# Designing a minibinder for a Sphaerobacter response regulator receiver protein

Target sequence: MQYSHAMKDVAMQFVLLDPNPDSAAEVRYVLSEAGHDVALATTIDEACRAAVLTSPDAVLVSTTATQIDVRLLRDKLQQLNYTGPILRIEPGME

Starting binder: PPEFARALIEGIKIAIRLFREDPDTSVYVSFNFDDPDDGKFTIRQLDKNGKEIVREINPPPEDD

Backbone model:
């Protein structure tokens, strides 16, 4: 076969905002193994700079023990002409 | 863990599609970080007022 049909159809670009580098590394590892690119950020300002530099398909916000002000993030990204998805990754299922 | 990897990638892809269909909404993906091998995730889509307009549980609950 000239190529695989597994999990690597289309590579996407992400910015992952997570103040906790240990949890961020796991998410980045999983996405990178599937063929995607992830730019890590630990603050809103870092996430905004990464979004300008990489033009991501989605901005991912991890909500660990530290709360991220997603409304402020959205407002700053809109000022930088990013209108794509902002997705929260959170503990769930109860 | 392969179930967590599948759930993470699948959940993100669904969330991106939902946002592209209705960009005025917020889309959330929830995973069980305490048992990542269970492979479950929940998608929630909220309108600009915070009202939940979509809730998808994956895999769907059994009805038998």
């Amino acid at each position: 076969m000239q190529y695989s049909h597994a999990m690597k159809d289309v590579a996407m670009q992400f910015v992952l905002l997570d103040p906790n580098p240990d949890s961020a590394a796991e998410v980045r590892y999983v996405l990178s193994e599937a063929g995607h690119d992830v730019a890590l950020a630990t603050t809103i300002d870092e996430a905004c700079r990464a979004a300008v530099l990489t033009s991501p398909d989605a901005v991912l916000v991890s909500t660990t023990a530290t709360q991220i002000d997603v409304r402020l993030l959205r407002d700053k990204l809109q000022q930088l002409n990013y209108t794509g998805p902002i997705l929260r990754i959170e503990p769930g299922m109860e | 863990p392969p179930e967590f990897a599948r759930a993470l990638i699948e959940g993100i892809k669904i969330a991106i599609r939902l946002f592209r269909e209705d960009p005025d909404t917020s889309v959330y993906v929830s995973f069980n970080f305490d048992d990542p091998d269970d492979g479950k995730f929940t998608i929630r889509q909220l309108d600009k007022n915070g009202k939940e307009i979509v809730r998808e549980i994956n895999p769907p609950p059994e009805d038998d």

All structures and binding outcomes here are computed predictions, not laboratory measurements.

## 1. A5V and F19I

In the binder's first helix, Ala5 grazes target Val30 and Phe19 rests on target Gly84 and Pro85. How do branched side chains fare here?

Prediction: The candidate comes out behind the starting design, and no reliable binding pose emerges. Isoleucine may cover the Gly84–Pro85 surface less well than a flat ring, but either replacement could be responsible.

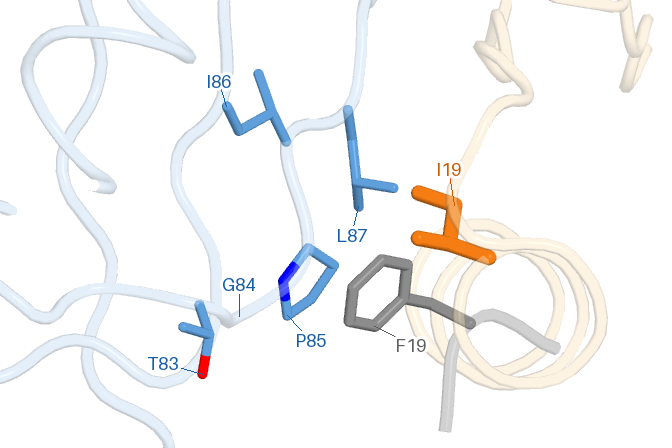
F19I beside target Gly84 and Pro85, with the old side chain gray, the new one orange and target residues blue. The close-ups each come from a single predicted structure, whose polar contacts are dashed; the text goes by what most predictions agree on, which may be fewer bonds.

## 2. P2S and S30K

Binder Pro2, near the chain's start, has no lasting target contact, while Ser30 in the first strand hydrogen-bonds to target Glu90. What do serine and lysine change?

Prediction: The modelled interaction is about as strong as before. Ser2 stays free, and Lys30 lies against Glu90, perhaps making up for the missing hydrogen bond. Neither is kept.

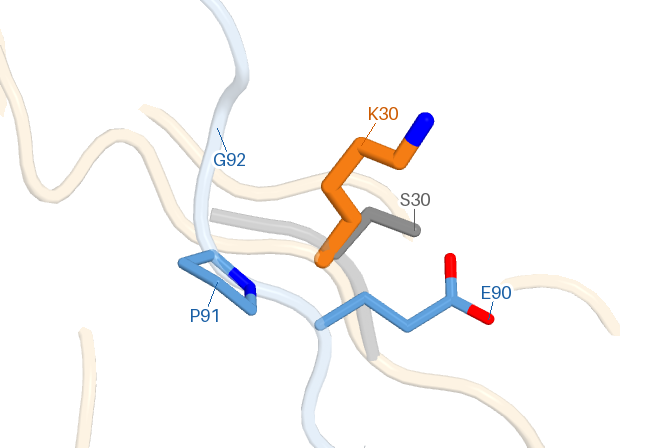
S30K with target Glu90, Pro91 and Gly92.

## 3. R44Q

Arg44, in the binder's second strand, forms a salt bridge with target Glu90. Does its charge matter?

Prediction: The candidate draws level with the running best, which stays. Gln44 makes no lasting target contact, binder Val29 loses its backbone bond to Glu90, and binder Ile16 reaches target Met12. The salt bridge appears dispensable, as exposed ones often are.

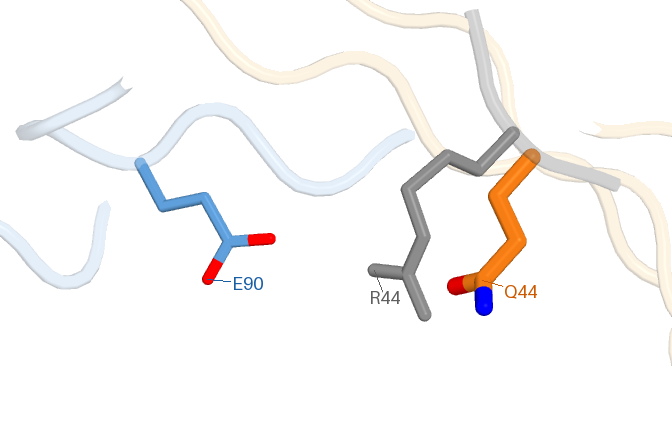
R44Q with target Glu90.

## 4. G39P and K40R

Binder loop residues Gly39 and Lys40 have no persistent contact with the target. What follows from stiffening the loop and exchanging one positive side chain for another?

Prediction: Computed binding is essentially unchanged, and neither replacement is kept. Both new residues stay off the target, which probably explains the indifference, although binder Ser30 loses its hydrogen bond to target Glu90.

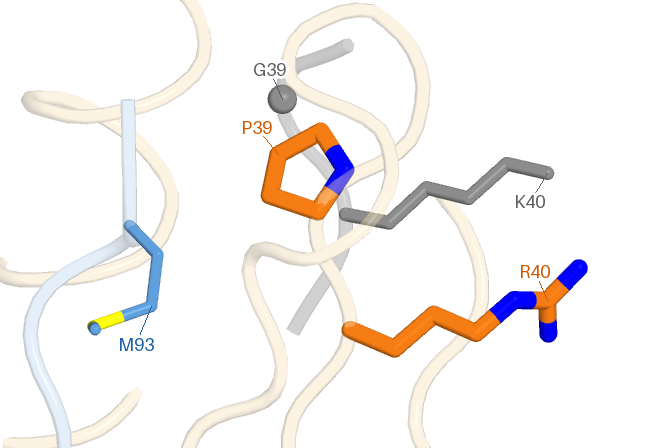
G39P and K40R with target Met93.

## 5. A15G, V29I and S30K

The binder's helical Ala15 touches target Leu87. In its first strand, Val29 makes backbone hydrogen bonds with target Arg88 and Glu90, and Ser30 also bonds to Glu90. What if the helix residue shrinks while the strand residues grow?

Prediction: The modelled interaction gets stronger, and all three replacements enter the running best. Gly15 only brushes Leu87, but Ile29 now packs against it while preserving the backbone bonds. Lys30 lies against Glu90. The larger isoleucine may take over from alanine in covering Leu87, though no replacement is tested alone.

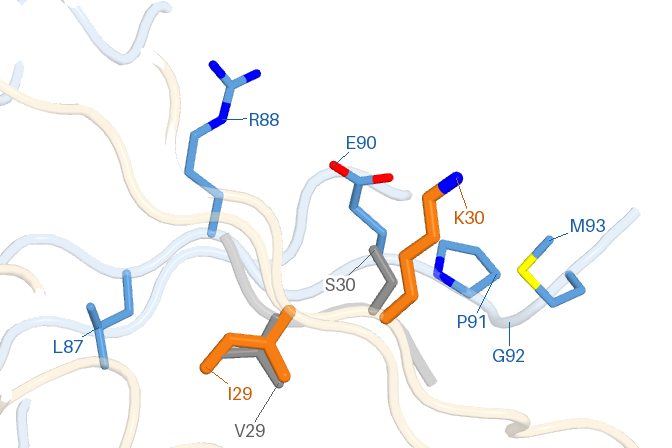
V29I and S30K along target Leu87, Arg88, Glu90 and Gly92.

## 6. P2S and F31Y

Binder Pro2 is still free of the target. Phe31, in the first strand, contacts target Ile89 and pairs through its backbone with target Glu90 and Gly92. What comes of adding a hydroxyl at each position?

Prediction: This is a predicted gain, and both replacements carry forward. Tyr31 keeps the same contacts, and Ser2 makes no lasting ones. The neutral result with P2S in candidate 2 hints that tyrosine is responsible, but the contacts do not show why.

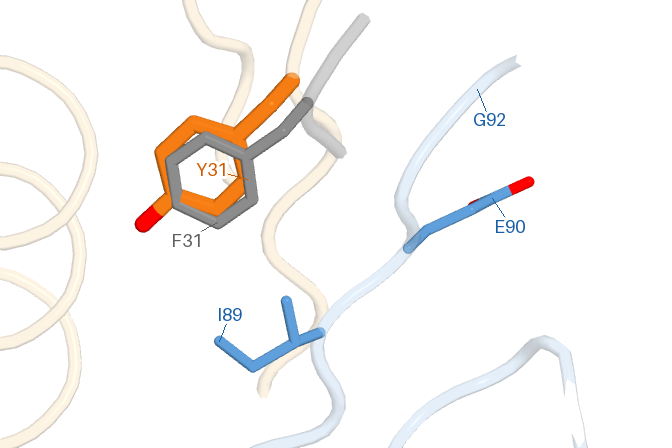
F31Y with target Ile89, Glu90 and Gly92.

## 7. N32I

Asn32 sits in the loop after the binder's first strand, with no stable target contact. Can it be hydrophobic?

Prediction: The replacement is predicted to destabilize the complex greatly and is dropped. Ile32 finds no partner, and neighbouring binder Phe33 loses target Pro91. Asparagine may support a loop shape that other side chains hold poorly.

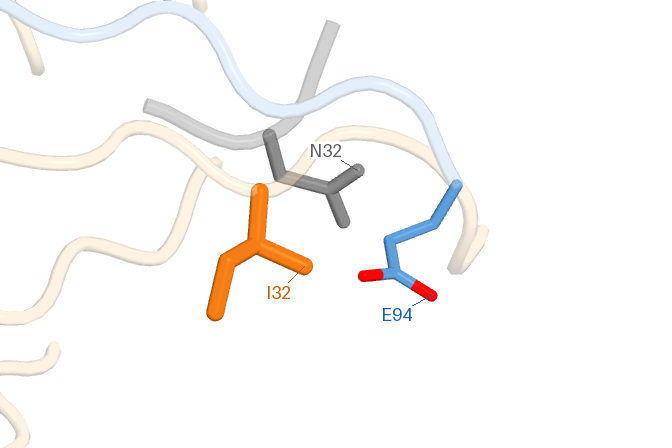
N32I with target Glu94.

## 8. I9M, F19W and T25I

In the binder's helix, Ile9 contacts target Ala34 and His36, and Phe19 covers target Gly84 and Pro85. The backbone of binder loop residue Thr25 hydrogen-bonds to target Arg74. Is there room for longer or bulkier side chains?

Prediction: The candidate falls far behind in the prediction, without a dependable pose. Its replacements cannot be separated, but this is the second loss involving Phe19, suggesting that its size and shape matter.

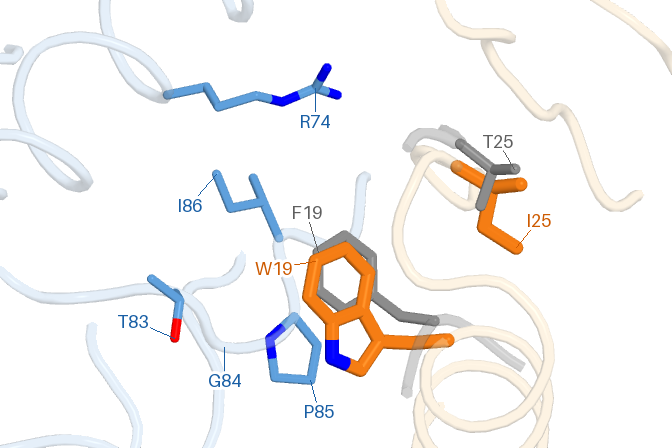
F19W and T25I with target Arg74, Gly84 and Pro85.

## 9. L8F and F33P

The binder's helical Leu8 sits against target Val30 and Leu31, and its loop residue Phe33 against target Pro91. What happens when the helix gains a ring and the loop a proline?

Prediction: The modelled interaction gets much weaker. Phe8 contacts target Val27, Leu31 and Ile89, Pro33 grazes target Met93, and binder Ile12 reaches target Leu87. However, binder Tyr31 loses Ile89 and its backbone bonds to target Glu90 and Gly92. Crowding by Phe8 or strain from Pro33 may unzip this end of the strand.

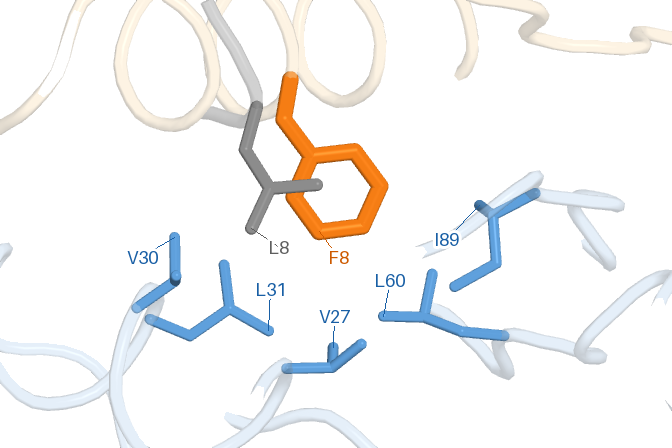
L8F among target Val27, Val30, Leu31, Leu60 and Ile89.

## 10. F4K

Phe4, early in the binder's helix, leans on target Val30. How does a flexible, charged side chain compare?

Prediction: Lysine is predicted to stabilize the complex and joins the running best. It hardly touches Val30, but binder Pro1 meets target Ala34, binder Ser2 hydrogen-bonds to target Glu33, and binder Ile9 reaches target Met12. Binder Leu8 and Phe33 lose target Val30 and Pro91, respectively. Removing the ring may let the helix resettle, and a positive charge plausibly suits nearby target Glu26 and Glu33.

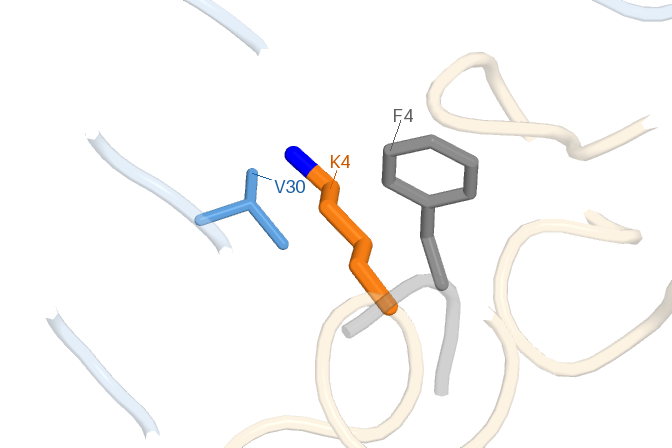
F4K with target Val30.

## 11. I9V and K13S

On the binder's helix, Ile9 contacts target Met12, Phe14, Leu31 and His36, while Lys13 lies against Met12. What is the effect of shortening both?

Prediction: The candidate comes out ahead in the prediction and becomes the running best. Val9 retains only His36, and Ser13 skims Met12. Binder Ile12 gains Leu31, while binder Pro1 leaves target Ala34. Smaller side chains may let the helix seat better, though their separate contributions are unknown.

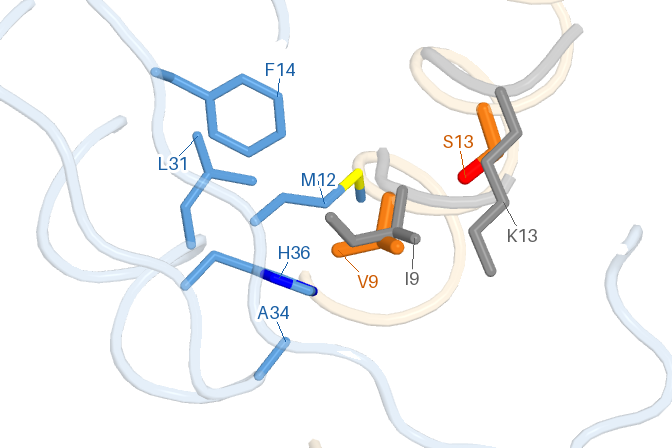
I9V and K13S with target Met12, Phe14, Leu31 and His36.

## 12. I16R and V54E

The binder's helical Ile16 fits against target Ala58 and Pro85, whereas Val54, in its third strand, has no regular target contact. Can these positions take charges?

Prediction: The result is a large predicted loss. Arg16 still touches Ala58 and Pro85, and Glu54 stays off the target. Arginine may suit this nonpolar patch poorly, and glutamate could also unsettle the binder's own sheet.

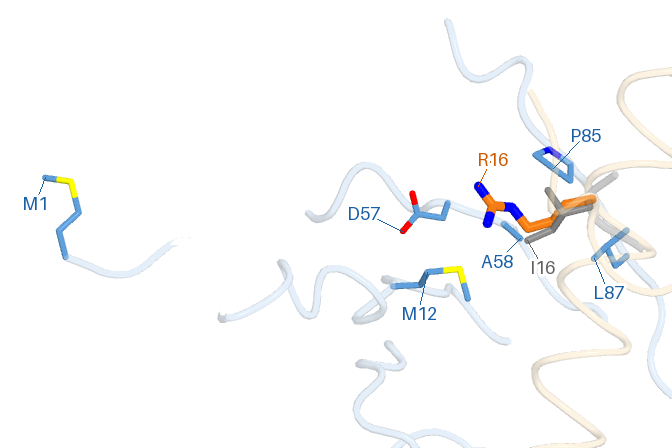
I16R with target Asp57, Ala58 and Pro85.

## 13. F19L, E21L and K30I

In the binder, Phe19 covers target Gly84 and Pro85, helical Glu21 has no lasting target partner, and Lys30 runs along target Glu90 and Gly92. How do aliphatic replacements fare?

Prediction: The modelled interaction weakens sharply. Leu19 contacts Pro85 and target Leu87 but not Gly84, Ile30 keeps only Glu90, and Leu21 stays free. Binder Val9 loses target His36, while binder Pro1 and Ile12 gain target Ala34 and Leu87, respectively. Losing the ring at 19 is again a suspect, though not isolated.

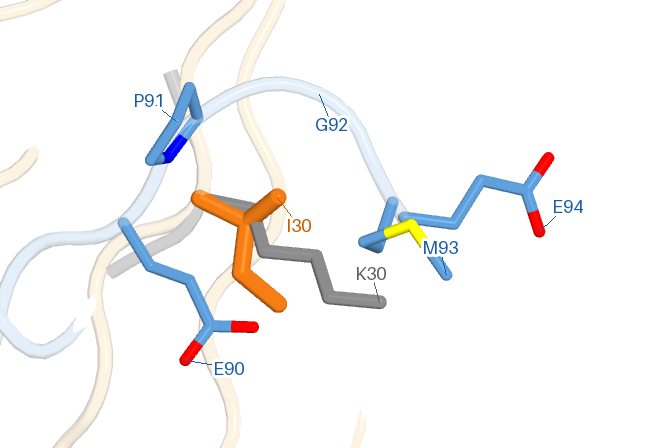
K30I with target Glu90, Pro91 and Gly92.

## 14. V9T and I16R

Binder Val9 touches target His36, and binder Ile16 touches target Ala58 and Pro85. What do polar side chains offer along this helix face?

Prediction: The candidate trails the running best in the prediction. Thr9 hydrogen-bonds to His36. Arg16 keeps the old contacts, reaches target Met12, and makes a salt bridge and a hydrogen bond with target Asp57. Binder Lys4 pairs with target Glu26, but binder Phe33 loses target Val27 and Val30. The new polar bonds may not repay the cost of shedding water and disturbing the packing.

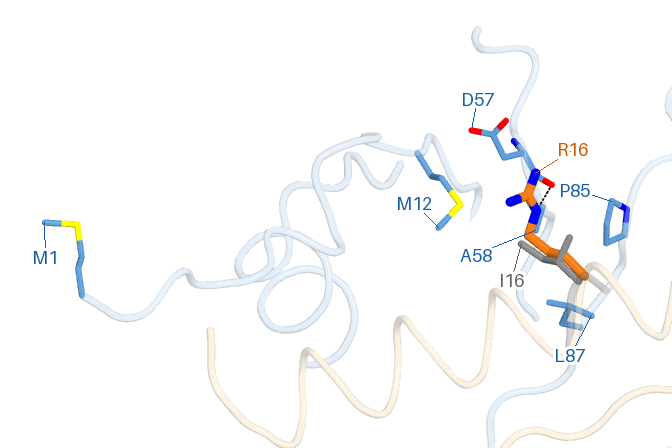
I16R with target Met12, Asp57, Ala58 and Pro85.

## 15. V9T and N32D

Binder Val9 contacts target His36, while binder Asn32 now brushes target Gly92 and Met93. Do replacements of nearly the same shape matter?

Prediction: They are predicted to destabilize the complex severely. Thr9 again bonds to His36, and Asp32 brushes the same residues. Binder Lys30 loses Gly92, and binder Ala5 gains target Ala34. These small shifts hardly explain the loss. Together with candidate 7, it suggests that the loop depends on asparagine, although V9T may contribute.

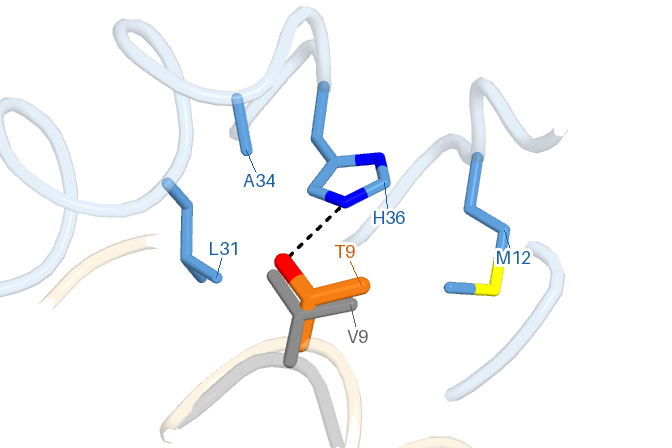
V9T with target Leu31, Ala34 and His36.

## 16. I16R and G39P

Binder Ile16 rests on target Ala58 and Pro85, and binder Gly39 remains off the target. How does arginine fare alongside a stiffer loop?

Prediction: The modelled interaction gets weaker. Arg16 keeps those contacts and again bonds with target Asp57, while Pro39 stays free. Binder Leu8 gains target Val30, but binder Lys30 loses target Gly92 and binder Phe33 loses target Glu26 and Val27. Since G39P was tolerated in candidate 4, arginine is the likelier cause.

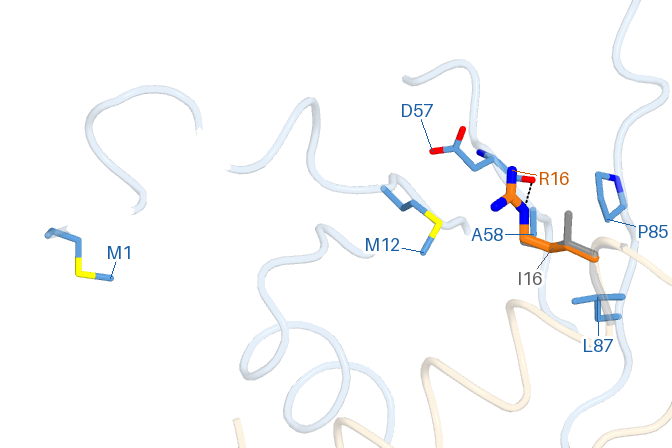
I16R with target Asp57, Ala58, Pro85 and Leu87.

## The final design

Candidate 11 is the overall best, carrying P2S, F4K, I9V, K13S, A15G, V29I, S30K and F31Y. It comes out far ahead of the start in the prediction, with a confidently modelled interface.

Final binder: PSEKARALVEGISIGIRLFREDPDTSVYIKYNFDDPDDGKFTIRQLDKNGKEIVREINPPPEDD

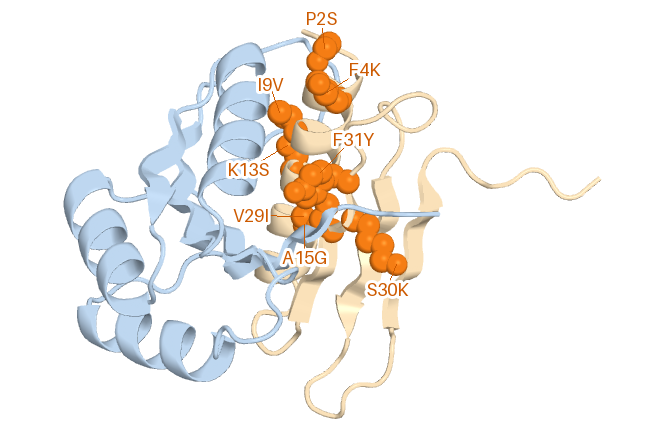
The final complex, with the target pale blue, the binder pale orange and side chains that differ from the start as orange spheres.

## What this target wants from a binder

The predictions favor a binder strand paired with the target's backbone at Arg88, Glu90 and Gly92, through binder Val27, Ile29 and Tyr31. Side chains here should be hydrophobic or aromatic: Ile29 covers target Leu87 and Ile89, and Tyr31 reaches target Val27 and Ile89. In the following binder loop, Asn32 is favored, with Phe33 against the target's helix.

Beside the strand, the predictions favor a helix with a nonpolar face. Binder Leu8 and Ile12 cover target Leu31, with Ile12 also reaching Phe14 and Leu60. Binder Ile16 sits on target Ala58 and Pro85, and binder Phe19 on target Gly84 and Pro85. Lysine is preferred to phenylalanine at binder position 4, and small residues at 9, 13 and 15 accompany predicted gains.

In the binder, avoid arginine at 16 and be wary of threonine at 9, replacing Phe19 or Asn32, or loosening the strand pairing. Several of these warnings rest on combined replacements. A salt bridge alone promises little, since removing the one at Arg44 carries no predicted cost and adding one at Arg16 accompanies predicted losses.